The target was a bacterial LpdD-like chaperone-like domain-containing protein.

Target sequence: MVEYELTKGKGRVRIHATVNSMGSDLVVRIYNRNAHIGAVAIGDYDCEQERASVSVITRLGHKDDALAGEAAYLLSKSIKRAVCVIAGVHLDNITSEEIDKILANTRSAISEIVDVCNQQKHVN

Starting minibinder: GLRERLREAVFHFFKERGGSPISAAAAFYLVSKGKDEKAFAQVERNYSPEFAAEFRQFVRDFFASN

Structure prediction before any mutation:
């Protein structure tokens, strides 16, 4: 069951994201249409040191591992929780400009996910 | 203020009906941004048409009383 979903961008560079809970942790998918899993990353937040560490497993080298790693880092650091990111973005004959737009759309999606998650009440 | 009362009301609505905290946060976020129809559509997809209809009426009642 998807608990939150969004899209960023248009056409070939459109990015979809979905968010699910697993206890207090999050599972986030970042993908385009007809893509398969390219990389998985876990951002693990250490409350005492106030920082995130990231582990990445990649099936296909390029942008999926960097994209997954960056998303896991930013999400876990910003939300202060463990986040698993599953990334699958594939475009035939992708151009350098399209790569930049995909990354920008991904960062925009991450920003909105952070905003949504920060609406949750935190007790100190 | 009105925004904080809306937040508390939406989180209560979801909790009473077994909805998740992330779903409540997303619904509140969208309603607070004036994107009510997107909130209702997403709730319908993630839960049911009945849940979404109840949430729509809840939001209407909230703003009618505040």
């Amino acid at each position: 069951m998807v608990e939150y979903e969004l899209t960023k961008g248009k056409g070939r560079v459109r990015i979809h994201a979905t968010v699910n809970s697993m206890g207090s942790d999050l599972v986030v998918r970042i993908y385009n249409r007809n893509a398969h899993i390219g990389a998985v990353a876990i951002g693990d937040y250490d409350c005492e040191q106030e920082r995130a560490s990231v582990s990445v497993i990649t099936r296909l080298g390029h942008k999926d591992d960097a994209l997954a790693g960056e998303a896991a880092y930013l999400l876990s650091k910003s939300i202060k929780r463990a986040v698993c990111v599953i990334a699958g973005v594939h475009l035939d004959n992708i151009t350098s400009e399209e790569i930049d737009k995909i990354l920008a759309n991904t960062r925009s999606a991450i920003s909105e996910i952070v905003d949504v998650c920060n609406q949750q009440k935190h007790v100190n | 203020g009105l925004r904080e009362r809306l937040r508390e009301a939406v989180f209560h609505f979801f909790k009473e009906r077994g909805g998740s905290p992330i779903s409540a946060a997303a619904a509140f976020y969208l309603v607070s941004k004036g994107k009510d129809e997107k909130a209702f559509a997403q709730v319908e997809r993630n839960y049911s048409p009945e849940f979404a209809a109840e949430f729509r009426q809840f939001v209407r009642d909230f703003f009618a009383s505040n």

All structures were modelled rather than measured, so every effect on binding should be read as a prediction.

## Mutant 1: Y29V

Y29, in the binder's second helix, lay against target E112, D115 and V116. Swapping it for valine was predicted to be harmful, and the starting design stood. No reliable binding mode emerged, perhaps because valine could not span the surface that the ring had covered.

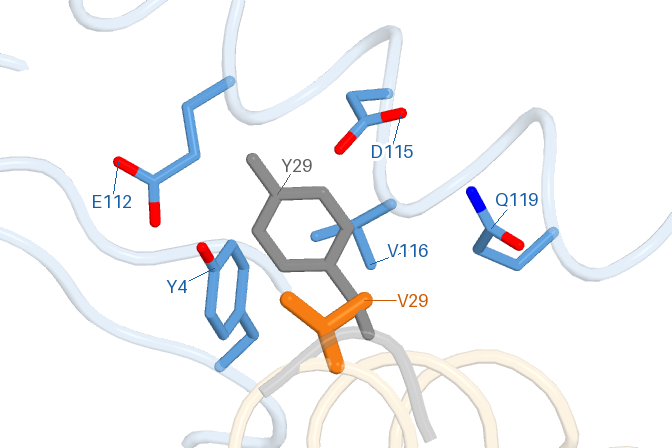
Y29V, with the old side chain in gray, the new in orange, and target residues including E112, D115 and V116 in blue. Here and below, any dashes link polar atoms that lie close in one sampled model; only those that persist from model to model count as bonds in the text.

## Mutant 2: N46E

In the binder's third helix, N46 hydrogen-bonded to the backbone of target V2. Glutamate here was predicted to be harmless but was not adopted. It rested against target M1 and E3, contacts that may have offset the lost bond.

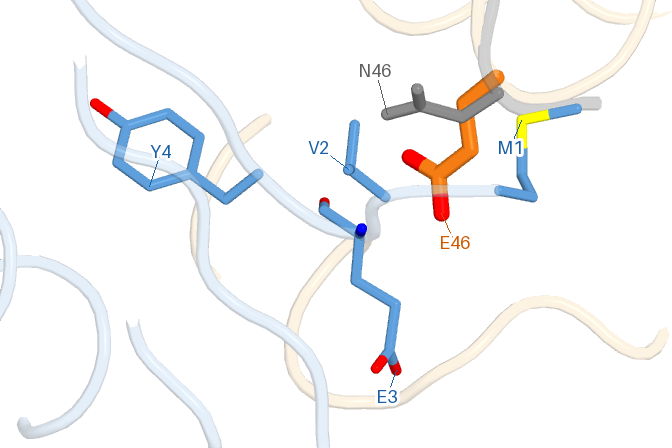
N46E beside target M1, V2, E3 and Y4.

## Mutant 3: S23K

Lysine replaced binder S23, a second-helix residue hydrogen-bonded to the backbone of target E3. The swap was predicted to be very harmful and was discarded. The binder could no longer be placed with confidence, suggesting that a long side chain did not fit so near the target backbone.

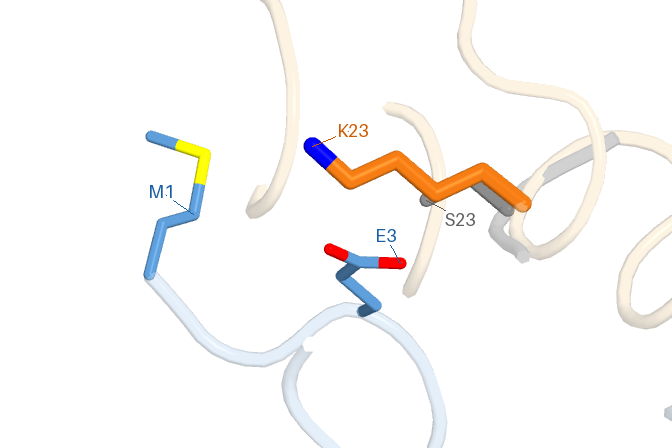
S23K with target M1 and E3.

## Mutant 4: F11V

F11, on the binder's first helix, touched target Q119 and Q120. Its replacement by valine was predicted to be harmful, so phenylalanine stayed. The arrangement of the complex became uncertain; a short, β-branched residue probably reached the glutamines poorly.

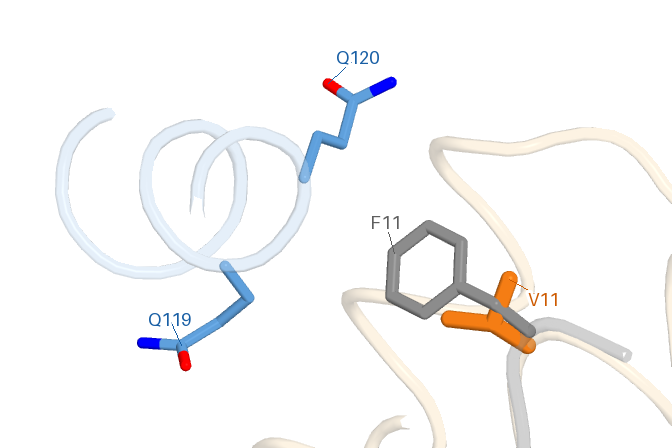
F11V near target Q119 and Q120.

## Mutant 5: Y29W

Binder Y29, which contacted target E112, D115 and V116, was changed to tryptophan. This mutant was predicted to be helpful and became the best design so far. W29 kept those partners and added target Q119, plausibly through its broader ring. Elsewhere, binder L30 met target Y4, although binder S23 lost its bond to the target backbone.

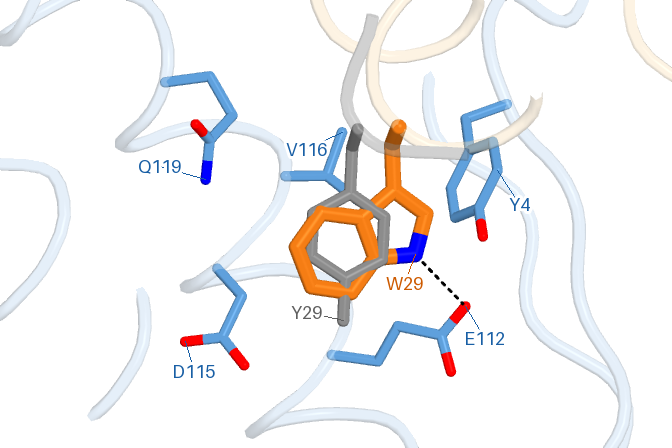
Y29W among target E112, D115, V116 and Q119.

## Mutant 6: L30D

Aspartate replaced binder L30, which leaned on target Y4 from the second helix. The swap was predicted to be harmless, though it was not retained. D30 sat near the similarly charged target E112. New contacts, including binder I22 with target Q120, may have balanced the expected repulsion.

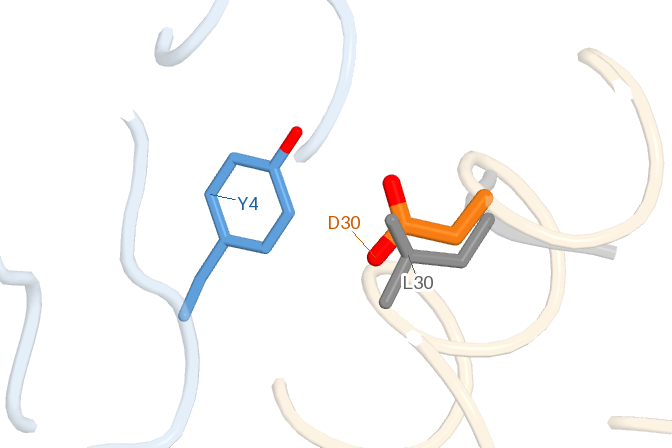
L30D beside target Y4.

## Mutant 7: A26I

Binder A26, also in the second helix, sat against target Y4. Isoleucine at this site was predicted to be strongly harmful and was rejected. No dependable complex was obtained, possibly because the branched side chain crowded a space sized for a methyl group.

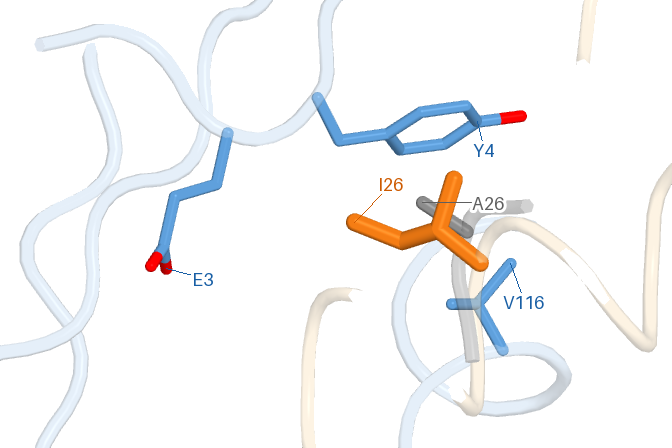
A26I with target E3, Y4 and V116.

## Mutant 8: F11L and Y47V

Leucine replaced binder F11, by now touching target Q119, Q120 and V123, while valine replaced binder Y47, a third-helix residue against target M1. Together the swaps were predicted to be harmful, and neither was kept. L11 only grazed Q119, and V47 scarcely reached M1. Looser packing was a likely cause, but this mutant alone could not apportion it.

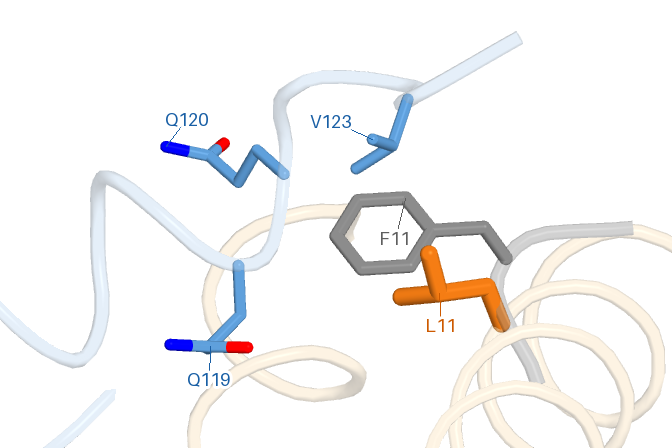
F11L with target Q119, Q120 and V123.

## Mutant 9: F11L

F11L was next made alone, again altering the contact with target Q119, Q120 and V123. It was predicted to be harmless, and the best design so far kept F11. Leucine still reached Q120 and V123, so an aromatic ring seemed dispensable. The preceding loss therefore probably arose from Y47V or from the combination.

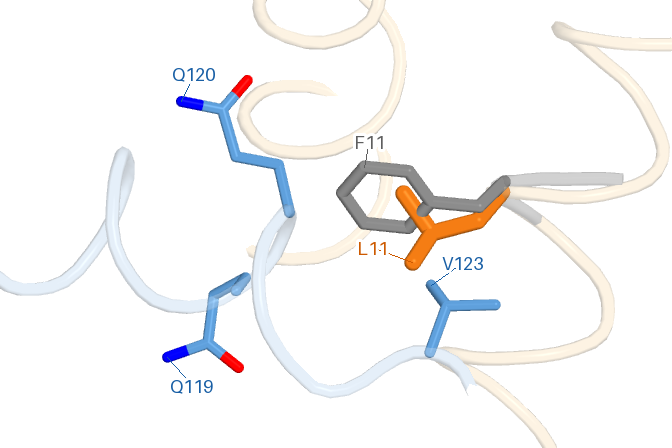
F11L facing target Q119, Q120 and V123.

## Mutant 10: F11Y

Tyrosine added a hydroxyl to the binder ring that lay against target Q119, Q120 and V123. This swap was predicted to be very harmful and was dropped. The binder's position became unresolved. Given that leucine was tolerated and valine was not, the site appeared to prefer a nonpolar side chain of sufficient reach, with the hydroxyl perhaps clashing or costly to bury.

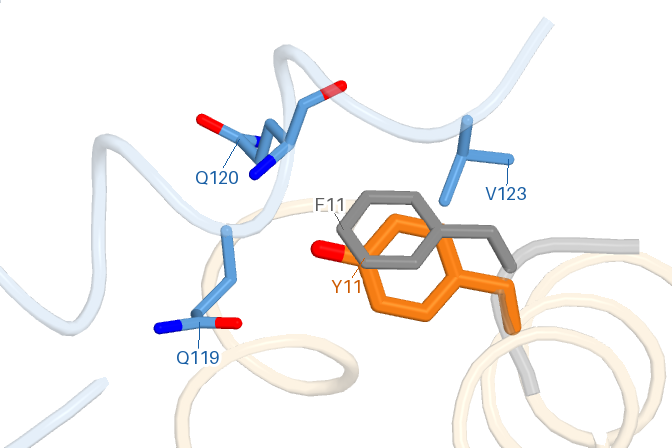
F11Y near target Q119, Q120 and V123.

## Mutant 11: R7E and A25M

Binder R7, in the first helix, hydrogen-bonded to target Q119 and touched H122 and V123; binder A25, in the second, contacted target V116. Swapping them for glutamate and methionine, respectively, was predicted to be severely harmful, and both were left as before. No trustworthy pose remained. Charge reversal, crowding at V116, or both could have been responsible.

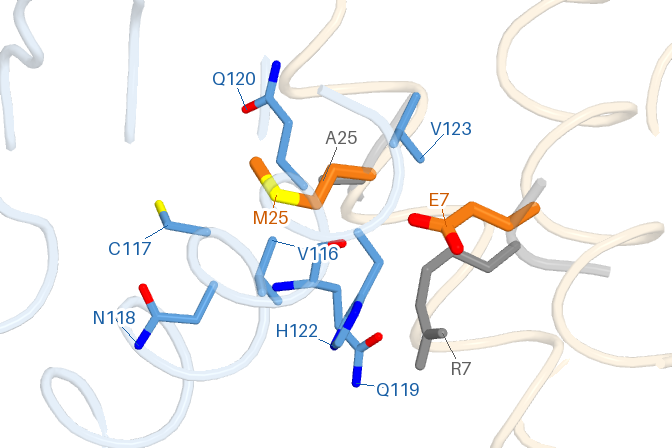
R7E and A25M with target V116, Q119, H122 and V123.

## Mutant 12: N46I

Isoleucine replaced binder N46, which touched target M1 and bonded to the backbone of V2. The swap was predicted to be helpful and joined W29 in the best design so far. I46 lay along target V2, E3 and Y4. Since glutamate had brought no gain, nonpolar packing on this stretch probably accounted for the benefit.

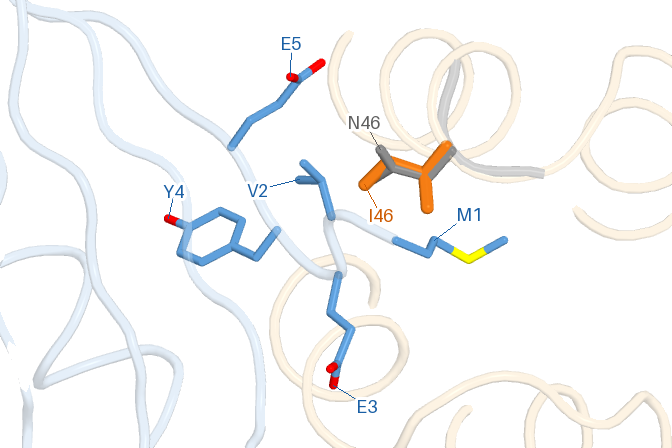
N46I along target M1 to E5, with the old binder superimposed on the new pose.

## Mutant 13: W29Y and L30Y

Both binder positions became tyrosine. W29 had covered target E112, D115, V116 and Q119, whereas L30 no longer had a consistent partner. The pair was predicted to be very helpful and was carried forward with I46. Y29 retained D115, V116 and Q119, while Y30 pressed against and hydrogen-bonded to target Y4 and E112. This bridge between a target strand and helix offered a likely explanation, although neither swap was tested alone in this background.

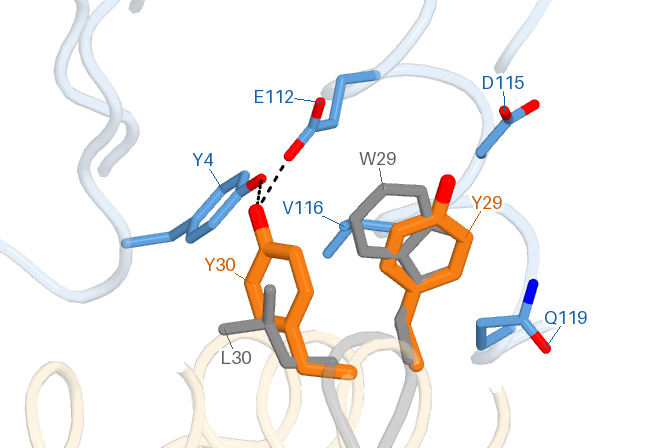
W29Y and L30Y with target Y4, E112, D115, V116 and Q119.

## Mutant 14: I22H

I22, in the binder's second helix, nestled against target strand residues E3, V19 and S21. Histidine was predicted to be harmful here, so isoleucine remained. H22 gained a hydrogen bond to target Q120 but left V19, and binder Y30 lost its hold on target Y4. The new polar contact apparently did not repay those losses.

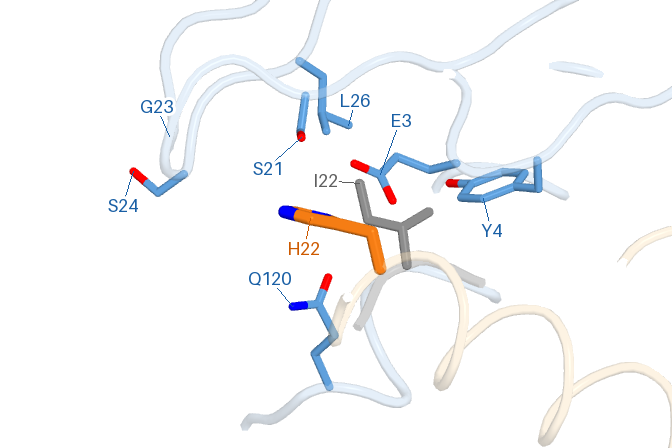
I22H among target E3, Y4, S21 and Q120.

## Mutant 15: Y29R

Arginine replaced binder Y29, then in contact with target D115, V116 and Q119. The swap was predicted to be highly harmful and was set aside. R29 formed salt bridges with target E112 and D115 but gave up V116 and Q119, while binder Y30 lost its hydrogen bond to target Y4. Broad aromatic coverage seemed to matter more than complementary charge.

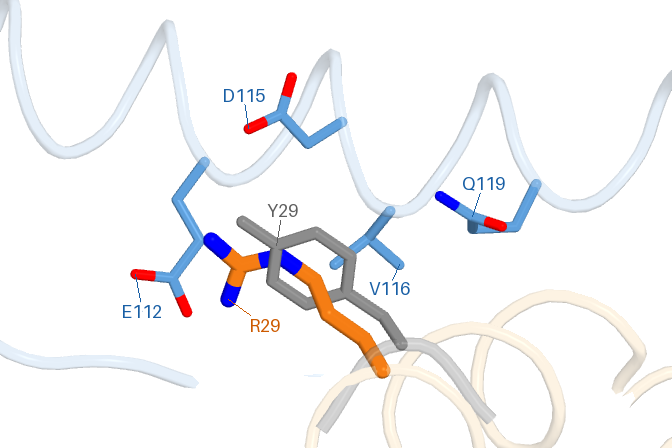
Y29R with target E112, D115, V116 and Q119.

## Mutant 16: K38S

K38, in the binder's third helix, formed a salt bridge with target E112. Shortening it to serine was predicted to be harmless, but the swap was not taken up. S38 had no lasting target contact, implying that the bridge contributed little, as is common for charge pairs exposed to water.

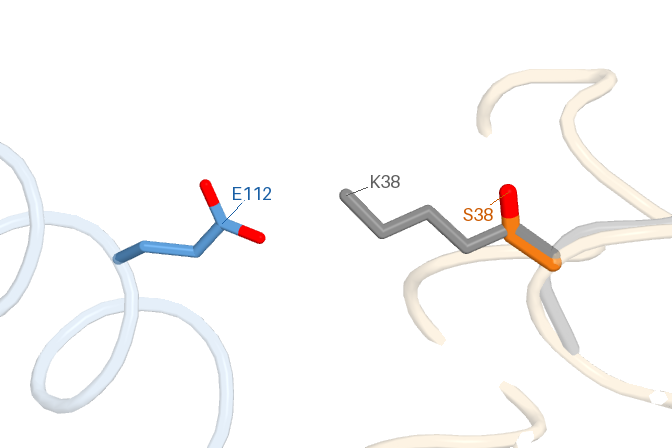
K38S and target E112.

## The final design

The best design overall was mutant 13, which differed from the start only by L30Y and N46I and was predicted to bind far better.

Final sequence: GLRERLREAVFHFFKERGGSPISAAAAFYYVSKGKDEKAFAQVERIYSPEFAAEFRQFVRDFFASN

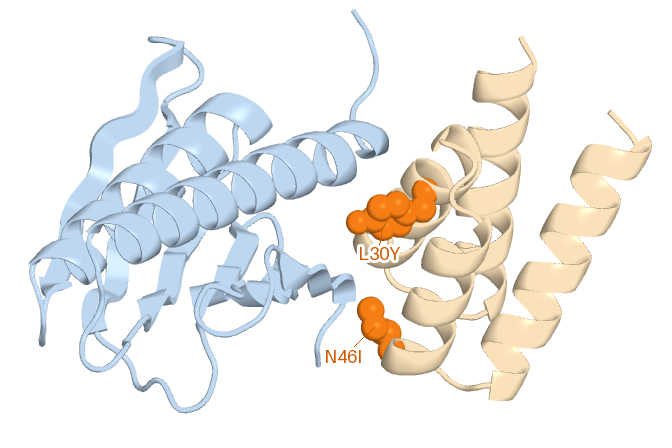
The final complex, with the target in pale blue, the binder in pale orange, and the side chains changed by L30Y and N46I as orange spheres.

The predictions favored a binder whose second helix spanned the target's strands and its helical face from E112 to Q120. They preferred an aromatic ring at binder position 29 over target V116, best seen as paired tyrosines at 29 and 30, with the latter linking target Y4 and E112. Nonpolar binder residues suited the flanks: isoleucine at 22 and 46, and phenylalanine or leucine at 11. Binder S23 and A26 were best left small, while the case for preserving R7, A25 and Y47 rested only on double swaps.

The predictions disfavored bulk at binder positions 23 and 26, valine at 11 or 29, tyrosine at 11, histidine at 22, and trading the ring at 29 for salt bridges.